# Designing a minibinder for a RelE/RelB antitoxin

An aspartate sits on a helix of the target, with glutamates on the preceding turns and tyrosines nearby. This acidic patch belongs to the antitoxin of a RelE/RelB toxin-antitoxin system from Eubacteriales. All structures and outcomes here come from computation, not experiment.

Target sequence: MFMQDIMSATEVRKEWSTWVDRVVREKPLVVKRTHDYFVGISIEHLKKLLEPYKFEIEIDAEKSGAFVASLKGFDLVVSGQNKDEVRKAMAHELLEYAQDYFAEFDLYYKAPNRQEHFPYLLKVLLLNDTRELERLIA

Starting binder, 89 residues: SGLAREGYRRFREVRERILRRYPTREAEEMMLEGYIVLARGLKHGRSFSLQGLASERALAGMRDKEARRAILREIKRLLDELEEIKAAQ

In silico complex, binder last:
């Protein structure tokens, strides 16, 4: 691995405050275990990394005057009486799916068509409120 | 609950029958997607949707189109039966 400044898990435990400060204020840092690696990354940097993952909502009007919405690449479909209502309904469905996915991560992440959902759903779960989520799928 | 117990029991039987006839990784993957549809439908009390299973990505690696159609038909039949049971409750 070309990465410099790799610490062992034991070193991180001994230098916890320093390691945390560097991760939050400086850069992502790699930690080595016997057979694997993990990385510490600040929420700020993670949100930046996730910025390119964008949702594409598709809204269609039906004969009745109702609206149906779907998200491209997902199996989420909602309906409502107007565009604002369907966007709010989709935000709720997307959040629910993201929560299901992370509650049973091994199941969803290993599913053949769902691994690519991971960065999108992590992006959703890092939001603070539903208004942010509605803007994200606008 | 009784619907959830019955749904998972029936799904296991369908899965066993399908994989006995189509012992391929692609068939296992389709059954996994069917499981997710079932599990979410049971958890949230909503209609069981096959939209994810019909996705081109789920089916892109499956060269045997007759097997694909047979598997989708069996999963759809199961989900429709569970919808009928749910509606009767």
């Amino acid at each position: 691995m070309f990465m410099q400044d790799i610490m062992s898990a034991t070193e991180v435990r001994k230098e916890w405050s320093t390691w945390v400060d560097r991760v939050v204020r400086e850069k992502p840092l790699v930690v080595k275990r016997t057979h694997d690696y993990f990385v510490g990354i600040s929420i700020e940097h993670l949100k930046k990394l996730l910025e390119p993952y964008k949702f594409e909502i598709e809204i269609d009007a039906e004969k009745s005057g109702a609206f149906v919405a779907s998200l491209k690449g997902f199996d989420l479909v909602v309906s409502g009486q107007n565009k604002d209502e369907v966007r709010k309904a989709m935000a709720h469905e997307l959040l629910e799916y993201a929560q299901d996915y992370f509650a049973e991560f091994d199941l969803y992440y290993k599913a053949p068509n769902r691994q690519e959902h991971f960065p999108y759903l992590l992006k959703v779960l890092l939001l603070n409120d539903t208004r942010e989520l509605e803007r994200l799928i606008a | 609950s009784g619907l959830a117990r019955e749904g998972y029991r029936r799904f296991r039987e369908v899965r066993e029958r399908i994989l006995r006839r189509y012992p391929t990784r692609e068939a296992e993957e389709m059954m996994l997607e069917g499981y997710i549809v079932l599990a979410r439908g049971l958890k949230h009390g909503r209609s069981f949707s096959l939209q994810g299973l019909a996705s081109e990505r789920a089916l892109a690696g499956m060269r045997d189109k007759e097997a694909r159609r047979a598997i989708l038909r069996e999963i759809k039949r199961l989900l429709d039966e569970l919808e009928e049971i749910k509606a009767a409750q």

The binder's second helix faces the aspartate, Asp100, and runs past the target's Leu107 and Tyr108 to a loop bearing Pro112 and Arg114. Each candidate is made from the incumbent, the best design so far, and compared with it.

## The acidic patch and its surroundings

The first candidate carries E33D, Y35V, R40G and K43E, and is predicted to underperform the incumbent. The binder's Glu33 originally pairs with the target's Arg114, Tyr35 touches Leu107, and Arg40 and Lys43 form salt bridges to Asp100. The variant cannot be placed reliably. Removing one positive charge and reversing another plausibly hurts, but no substitution is isolated.

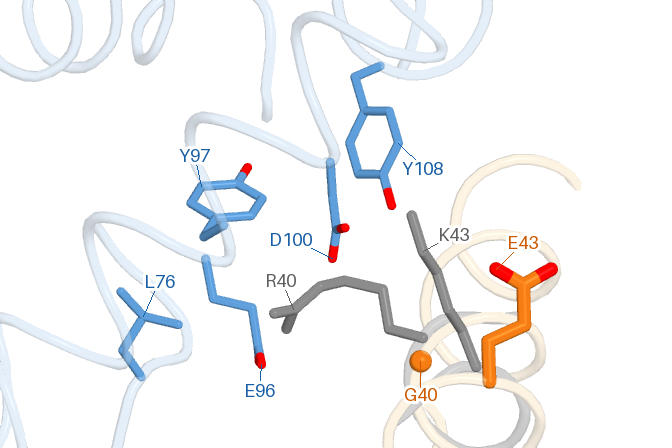
R40G and K43E laid onto the earlier pose near target Glu96, Tyr97 and Asp100, with old side chains gray, new ones orange and target residues blue. Each close-up shows one of several predicted models, with close polar atoms joined by dashes; only those that persist from model to model count as bonds in the text.

If the binder takes on E29R, R40A, R46Q and A58R, its engagement with the target is expected to be impaired. Its Arg40 and Arg46 lose the charges that pair with the target's Glu93, Glu96 and Asp100, while new arginines appear where it meets Pro112 and Asn113. No dependable pose emerges, and the blame cannot be divided.

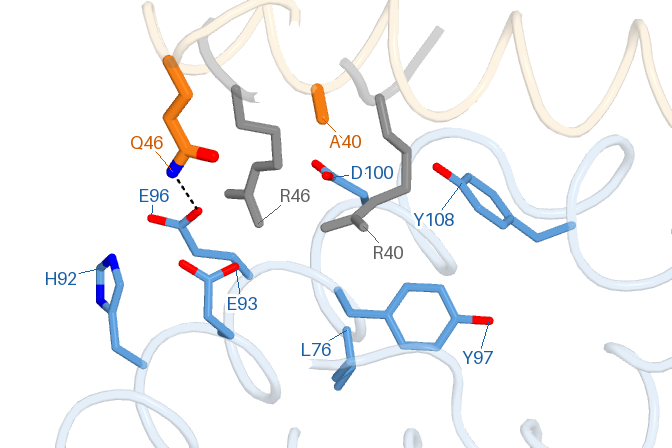
R40A and R46Q near target Glu93, Glu96 and Asp100.

With E84R, predicted affinity is about that of the incumbent. This position on the binder's fourth helix makes no lasting target contact with either charge. The starting design stays.

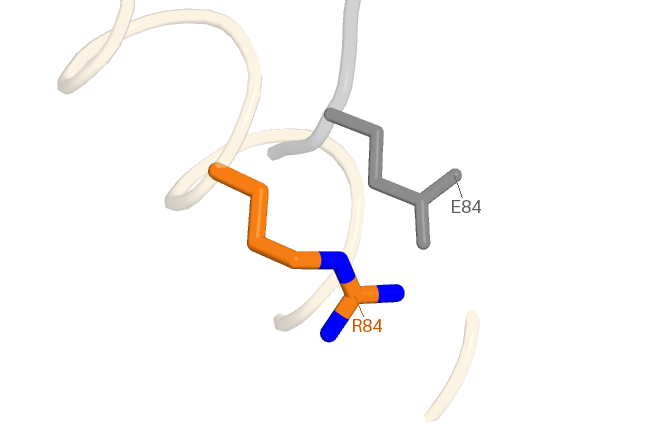
E84R, with no target residue close enough to draw.

The H44I variant is predicted to bind less avidly than the incumbent. The binder's His44, on helix 2, lies against the target's Glu96 and Asp100 and hydrogen-bonds to both. Isoleucine cannot make those bonds, which may explain why its pose is uncertain.

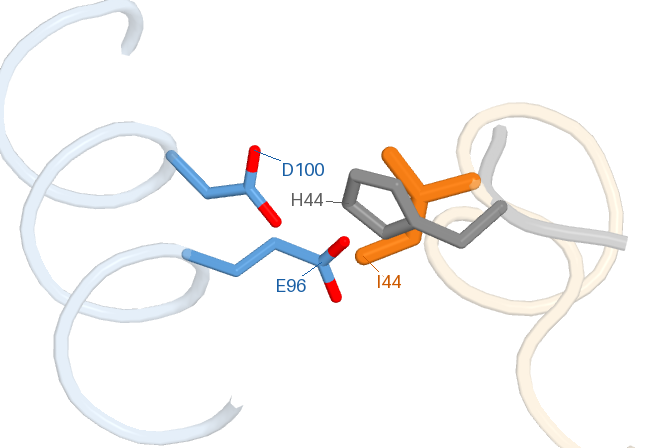
H44I laid onto the earlier pose beside target Glu96 and Asp100.

## From the Pro112 loop to Asp100

After R10A, E29D, E33N and E84R, predicted affinity improves. The binder's Asp29 still touches the target's Pro112, and Leu32 now does too. Asn33 hydrogen-bonds to Arg114, giving up the glutamate's salt bridge and its contacts with Pro112 and Asn113. Positions 10 and 84 stay out of contact. Less negative charge may suit an acidic target, but no single substitution can take the credit. All four carry forward in the new incumbent.

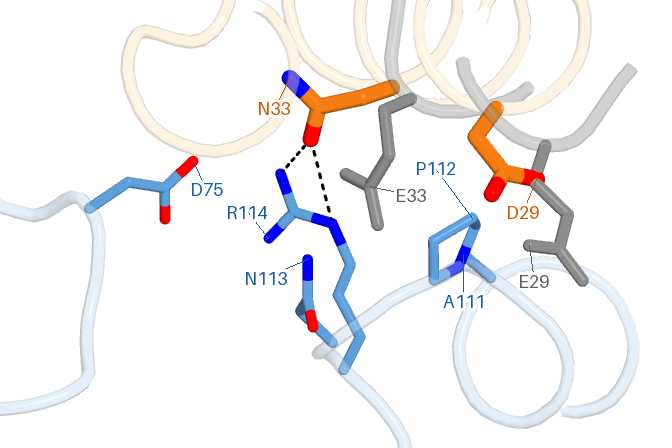
E33N and E29D near target Pro112, Asn113 and Arg114.

The candidate carrying R40K is predicted to fall far short of the incumbent. In that design, the binder's Arg40 bridges to the target's Glu93, Glu96 and Asp100 and rests against Tyr97 and Tyr108. Lysine keeps the charge but yields no reliable pose, suggesting that arginine's reach and flat, hydrogen-bonding guanidinium group matter too.

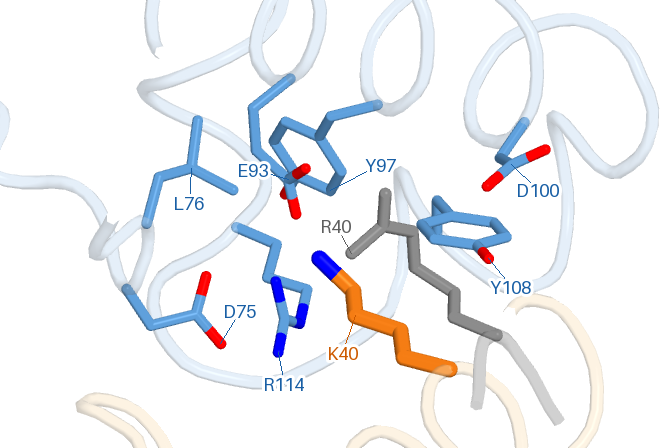
R40K laid onto the earlier pose among target Glu93, Tyr97, Asp100 and Tyr108.

With N33Y, engagement is expected to be severely impaired. A large ring replaces the compact binder amide that hydrogen-bonds to the target's Arg114. It may crowd the loop, though the pose is too uncertain to show this.

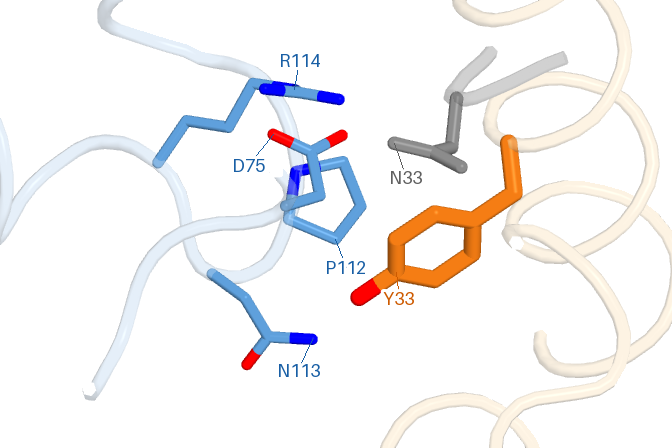
N33Y laid onto the earlier pose beside target Pro112 and Arg114.

H44R leaves predicted affinity greatly diminished. Arginine might seem suited to the target's Glu96 and Asp100, yet histidine's hydrogen bonds give way to no trustworthy arrangement. Since isoleucine also loses ground, this binder position appears to need histidine's shape as well as its polarity.

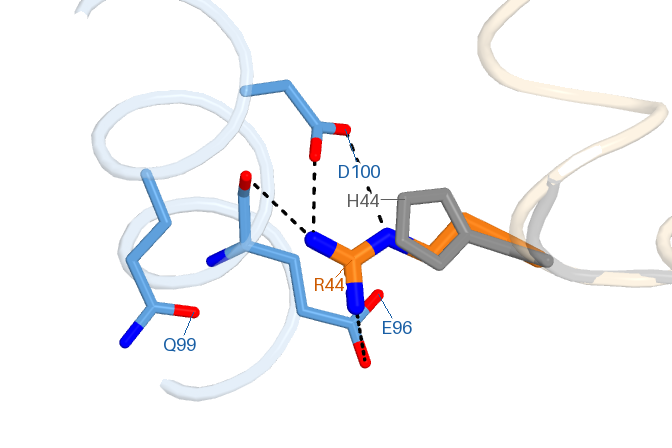
H44R near target Glu96, Gln99 and Asp100.

## Around Leu107 and Tyr108

The I36L variant is expected to bind far less avidly than the incumbent. The binder's Ile36, in helix 2, nestles against the target's Leu107, Tyr108 and Arg114. Leucine is equally large but branches farther from the backbone. Its lack of a settled pose suggests a demanding fit.

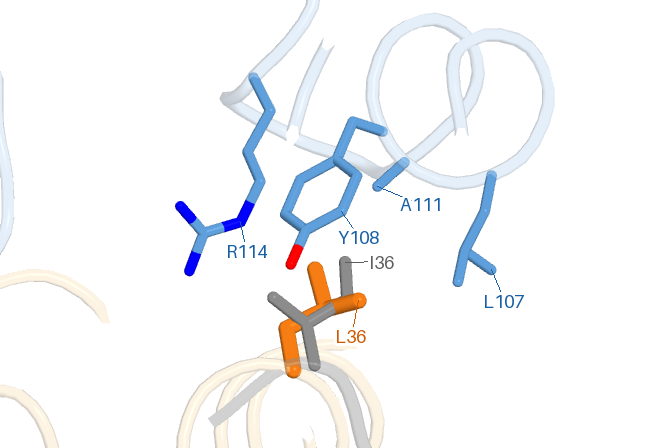
I36L among target Leu107, Tyr108, Ala111 and Arg114.

After Y35H, predicted affinity is reduced. The binder's Tyr35 leans on the target's Leu107, and a smaller, more polar ring probably covers that leucine less well. The variant's placement is unresolved.

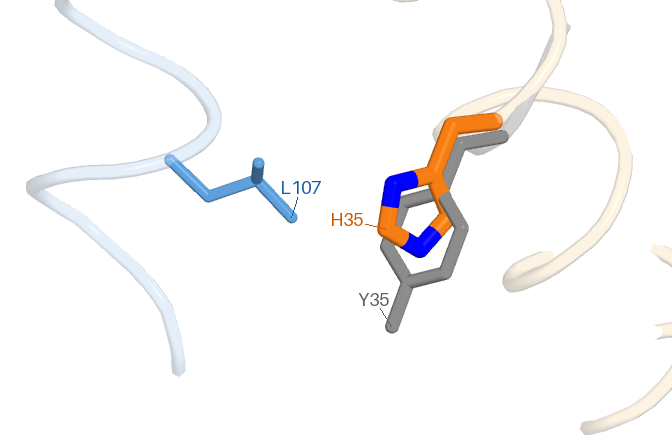
Y35H beside target Leu107.

The candidate carrying K43G is predicted to underperform the incumbent by a wide margin, with no secure pose. Glycine removes the binder's salt bridge from Lys43 to the target's Asp100, and may also loosen helix 2.

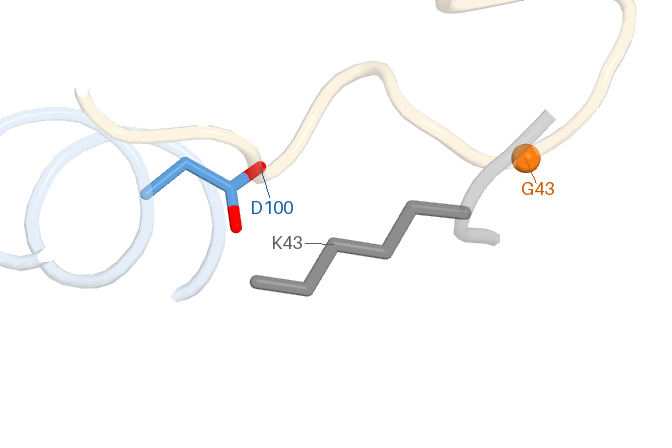
K43G laid onto the earlier pose beside target Asp100.

If the binder takes on I36Y, engagement is expected to suffer greatly. Isoleucine's fit against the target's Leu107, Tyr108 and Arg114 gives way to an uncertain pose. Taken with leucine, this suggests that neither added bulk nor hydrophobicity can replace the right shape.

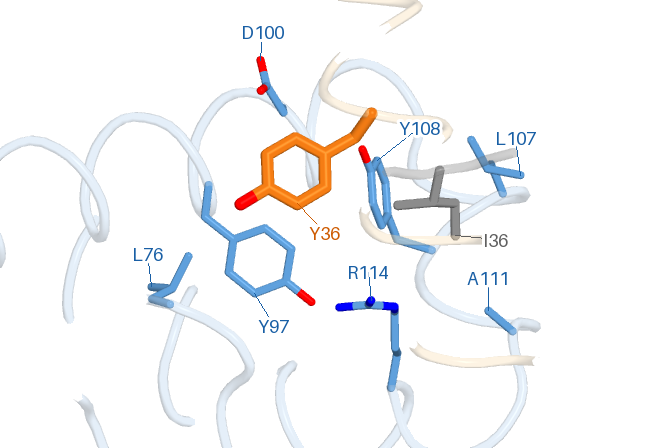
I36Y near target Leu107, Tyr108 and Arg114.

## The center and edges of the interface

M62F improves predicted affinity over the incumbent. Neither methionine nor phenylalanine in this binder loop touches the target consistently, so contacts do not explain the gain. This candidate becomes the incumbent.

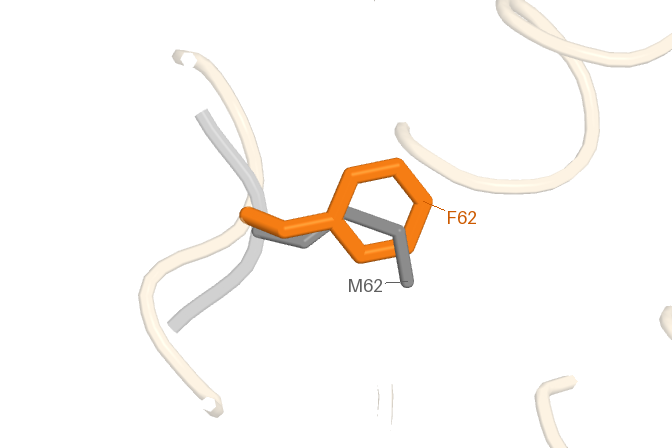
M62F, with no target residue within drawing range.

The R40Q variant is predicted to bind much less avidly. Glutamine can hydrogen-bond, but cannot reproduce the binder arginine's salt bridges to the target's Glu96 and Asp100, and has less surface for Tyr97 and Tyr108. As with lysine, no convincing pose is found.

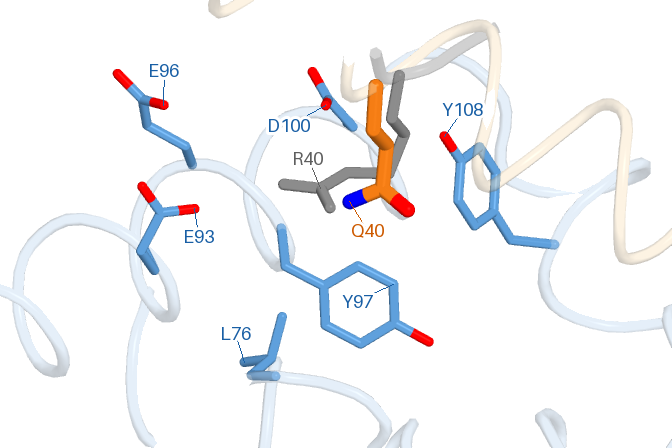
R40Q among target Glu96, Tyr97, Asp100 and Tyr108.

After R40E, K43N, H44D and R57K, predicted affinity drops steeply. Binder residues that engage the target's Glu96 and Asp100 become acidic or neutral, and Arg57, which contacts Asn113 and Glu116, is shortened. Charge repulsion is a plausible cause, but the pose is unreliable and the effects are inseparable.

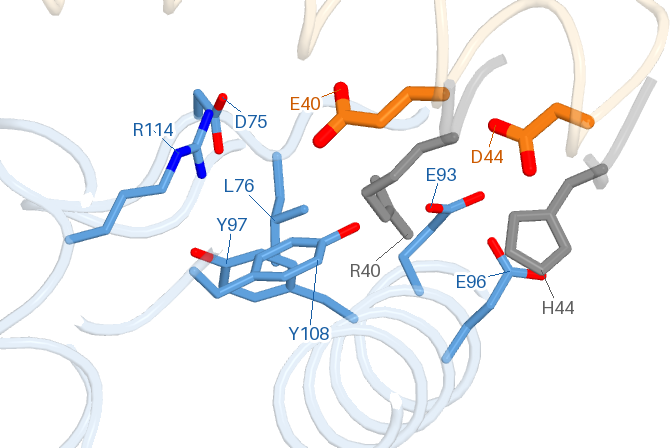
R40E and H44D laid onto the earlier pose near target Glu93, Glu96 and Tyr97.

The candidate carrying L32V, N33H, R40Y and H44N is predicted to trail the incumbent badly. In the incumbent, Leu32 touches the target's Ala111 and Pro112, Asn33 bonds to Pro112's backbone and Arg114, and Arg40 and His44 hold the acidic patch. With both regions altered, no firm pose remains and no single cause can be assigned.

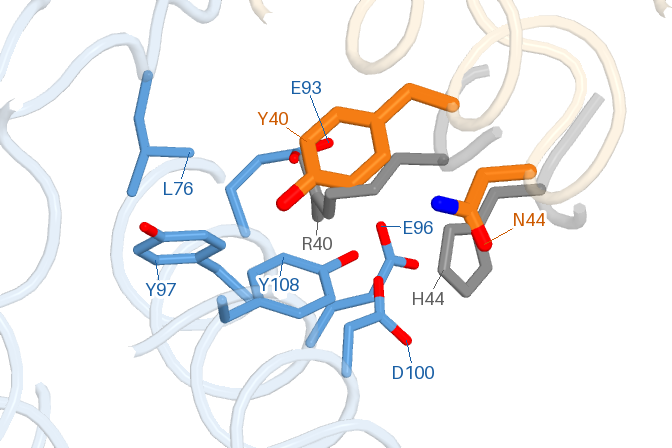
R40Y and H44N laid onto the earlier pose near target Glu96, Asp100 and Tyr108.

If the binder takes on L53R, its engagement is expected to be greatly enhanced. Leu53, on helix 3, makes no steady target contact, whereas arginine forms a salt bridge with Glu62 and lies against Val77, both on target strands. The binder's Leu50 now meets Val78, Asn33 rests on Pro112, and Arg57 trades its hydrogen bond with Asn113 for one with Ser70. Ile36 loses Leu107, and Arg40 its bridge to Glu96. Extending the interface onto the strands seems to outweigh these losses, and L53R is kept.

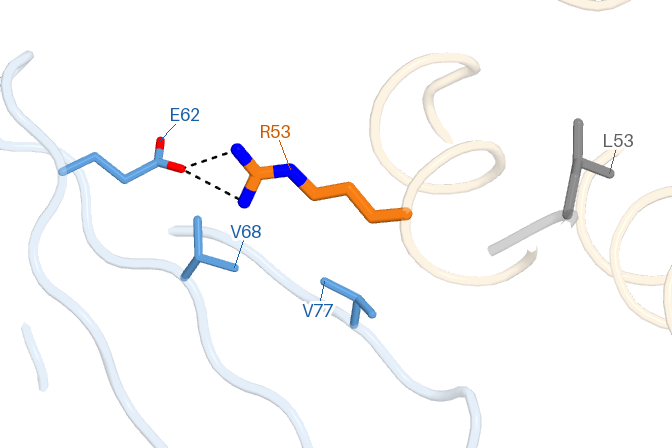
L53R near target Glu62, Val68 and Val77, with the old binder laid onto the new pose.

## What the target wants

The best design combines R10A, E29D, E33N, L53R, M62F and E84R. It is predicted to bind far better than the start, with a confidently modelled interface.

Final sequence: SGLAREGYRAFREVRERILRRYPTREAEDMMLNGYIVLARGLKHGRSFSLQGRASERALAGFRDKEARRAILREIKRLLDELERIKAAQ

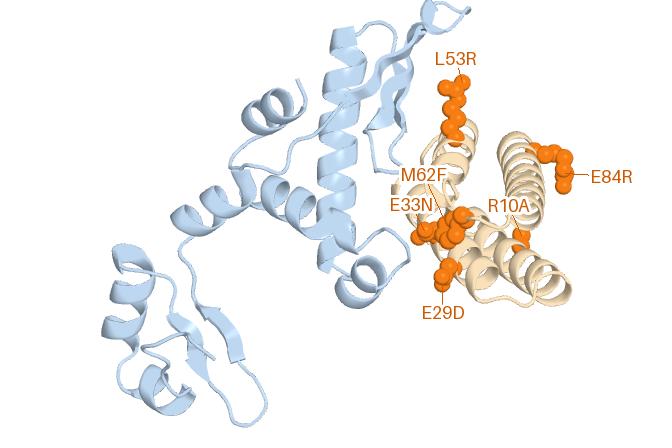
The final complex, target pale blue and binder pale orange, with side chains that differ from the start as orange spheres.

Facing the target's acidic helix, the predictions favor arginine at binder position 40, lysine at 43 and histidine at 44. Arg46 adds salt bridges there, though it is never changed alone. Beside the target's Tyr108 they favor isoleucine at 36, and at 35 they prefer tyrosine to histidine, although Tyr35 has no steady contact in the final model. Along the Pro112 loop, the binder's Asp29 and Leu32 provide close contact and a compact Asn33 provides hydrogen bonds.

At the target's strands, the predictions favor a long, positive side chain at binder position 53, with Leu50 and Arg57 making contact alongside. Phenylalanine at binder position 62 is favored for reasons the contacts leave open.

The predictions argue against removing positive charge opposite Asp100, placing bulky rings at 33 or 36, and assuming that conservative swaps such as R40K or I36L are safe.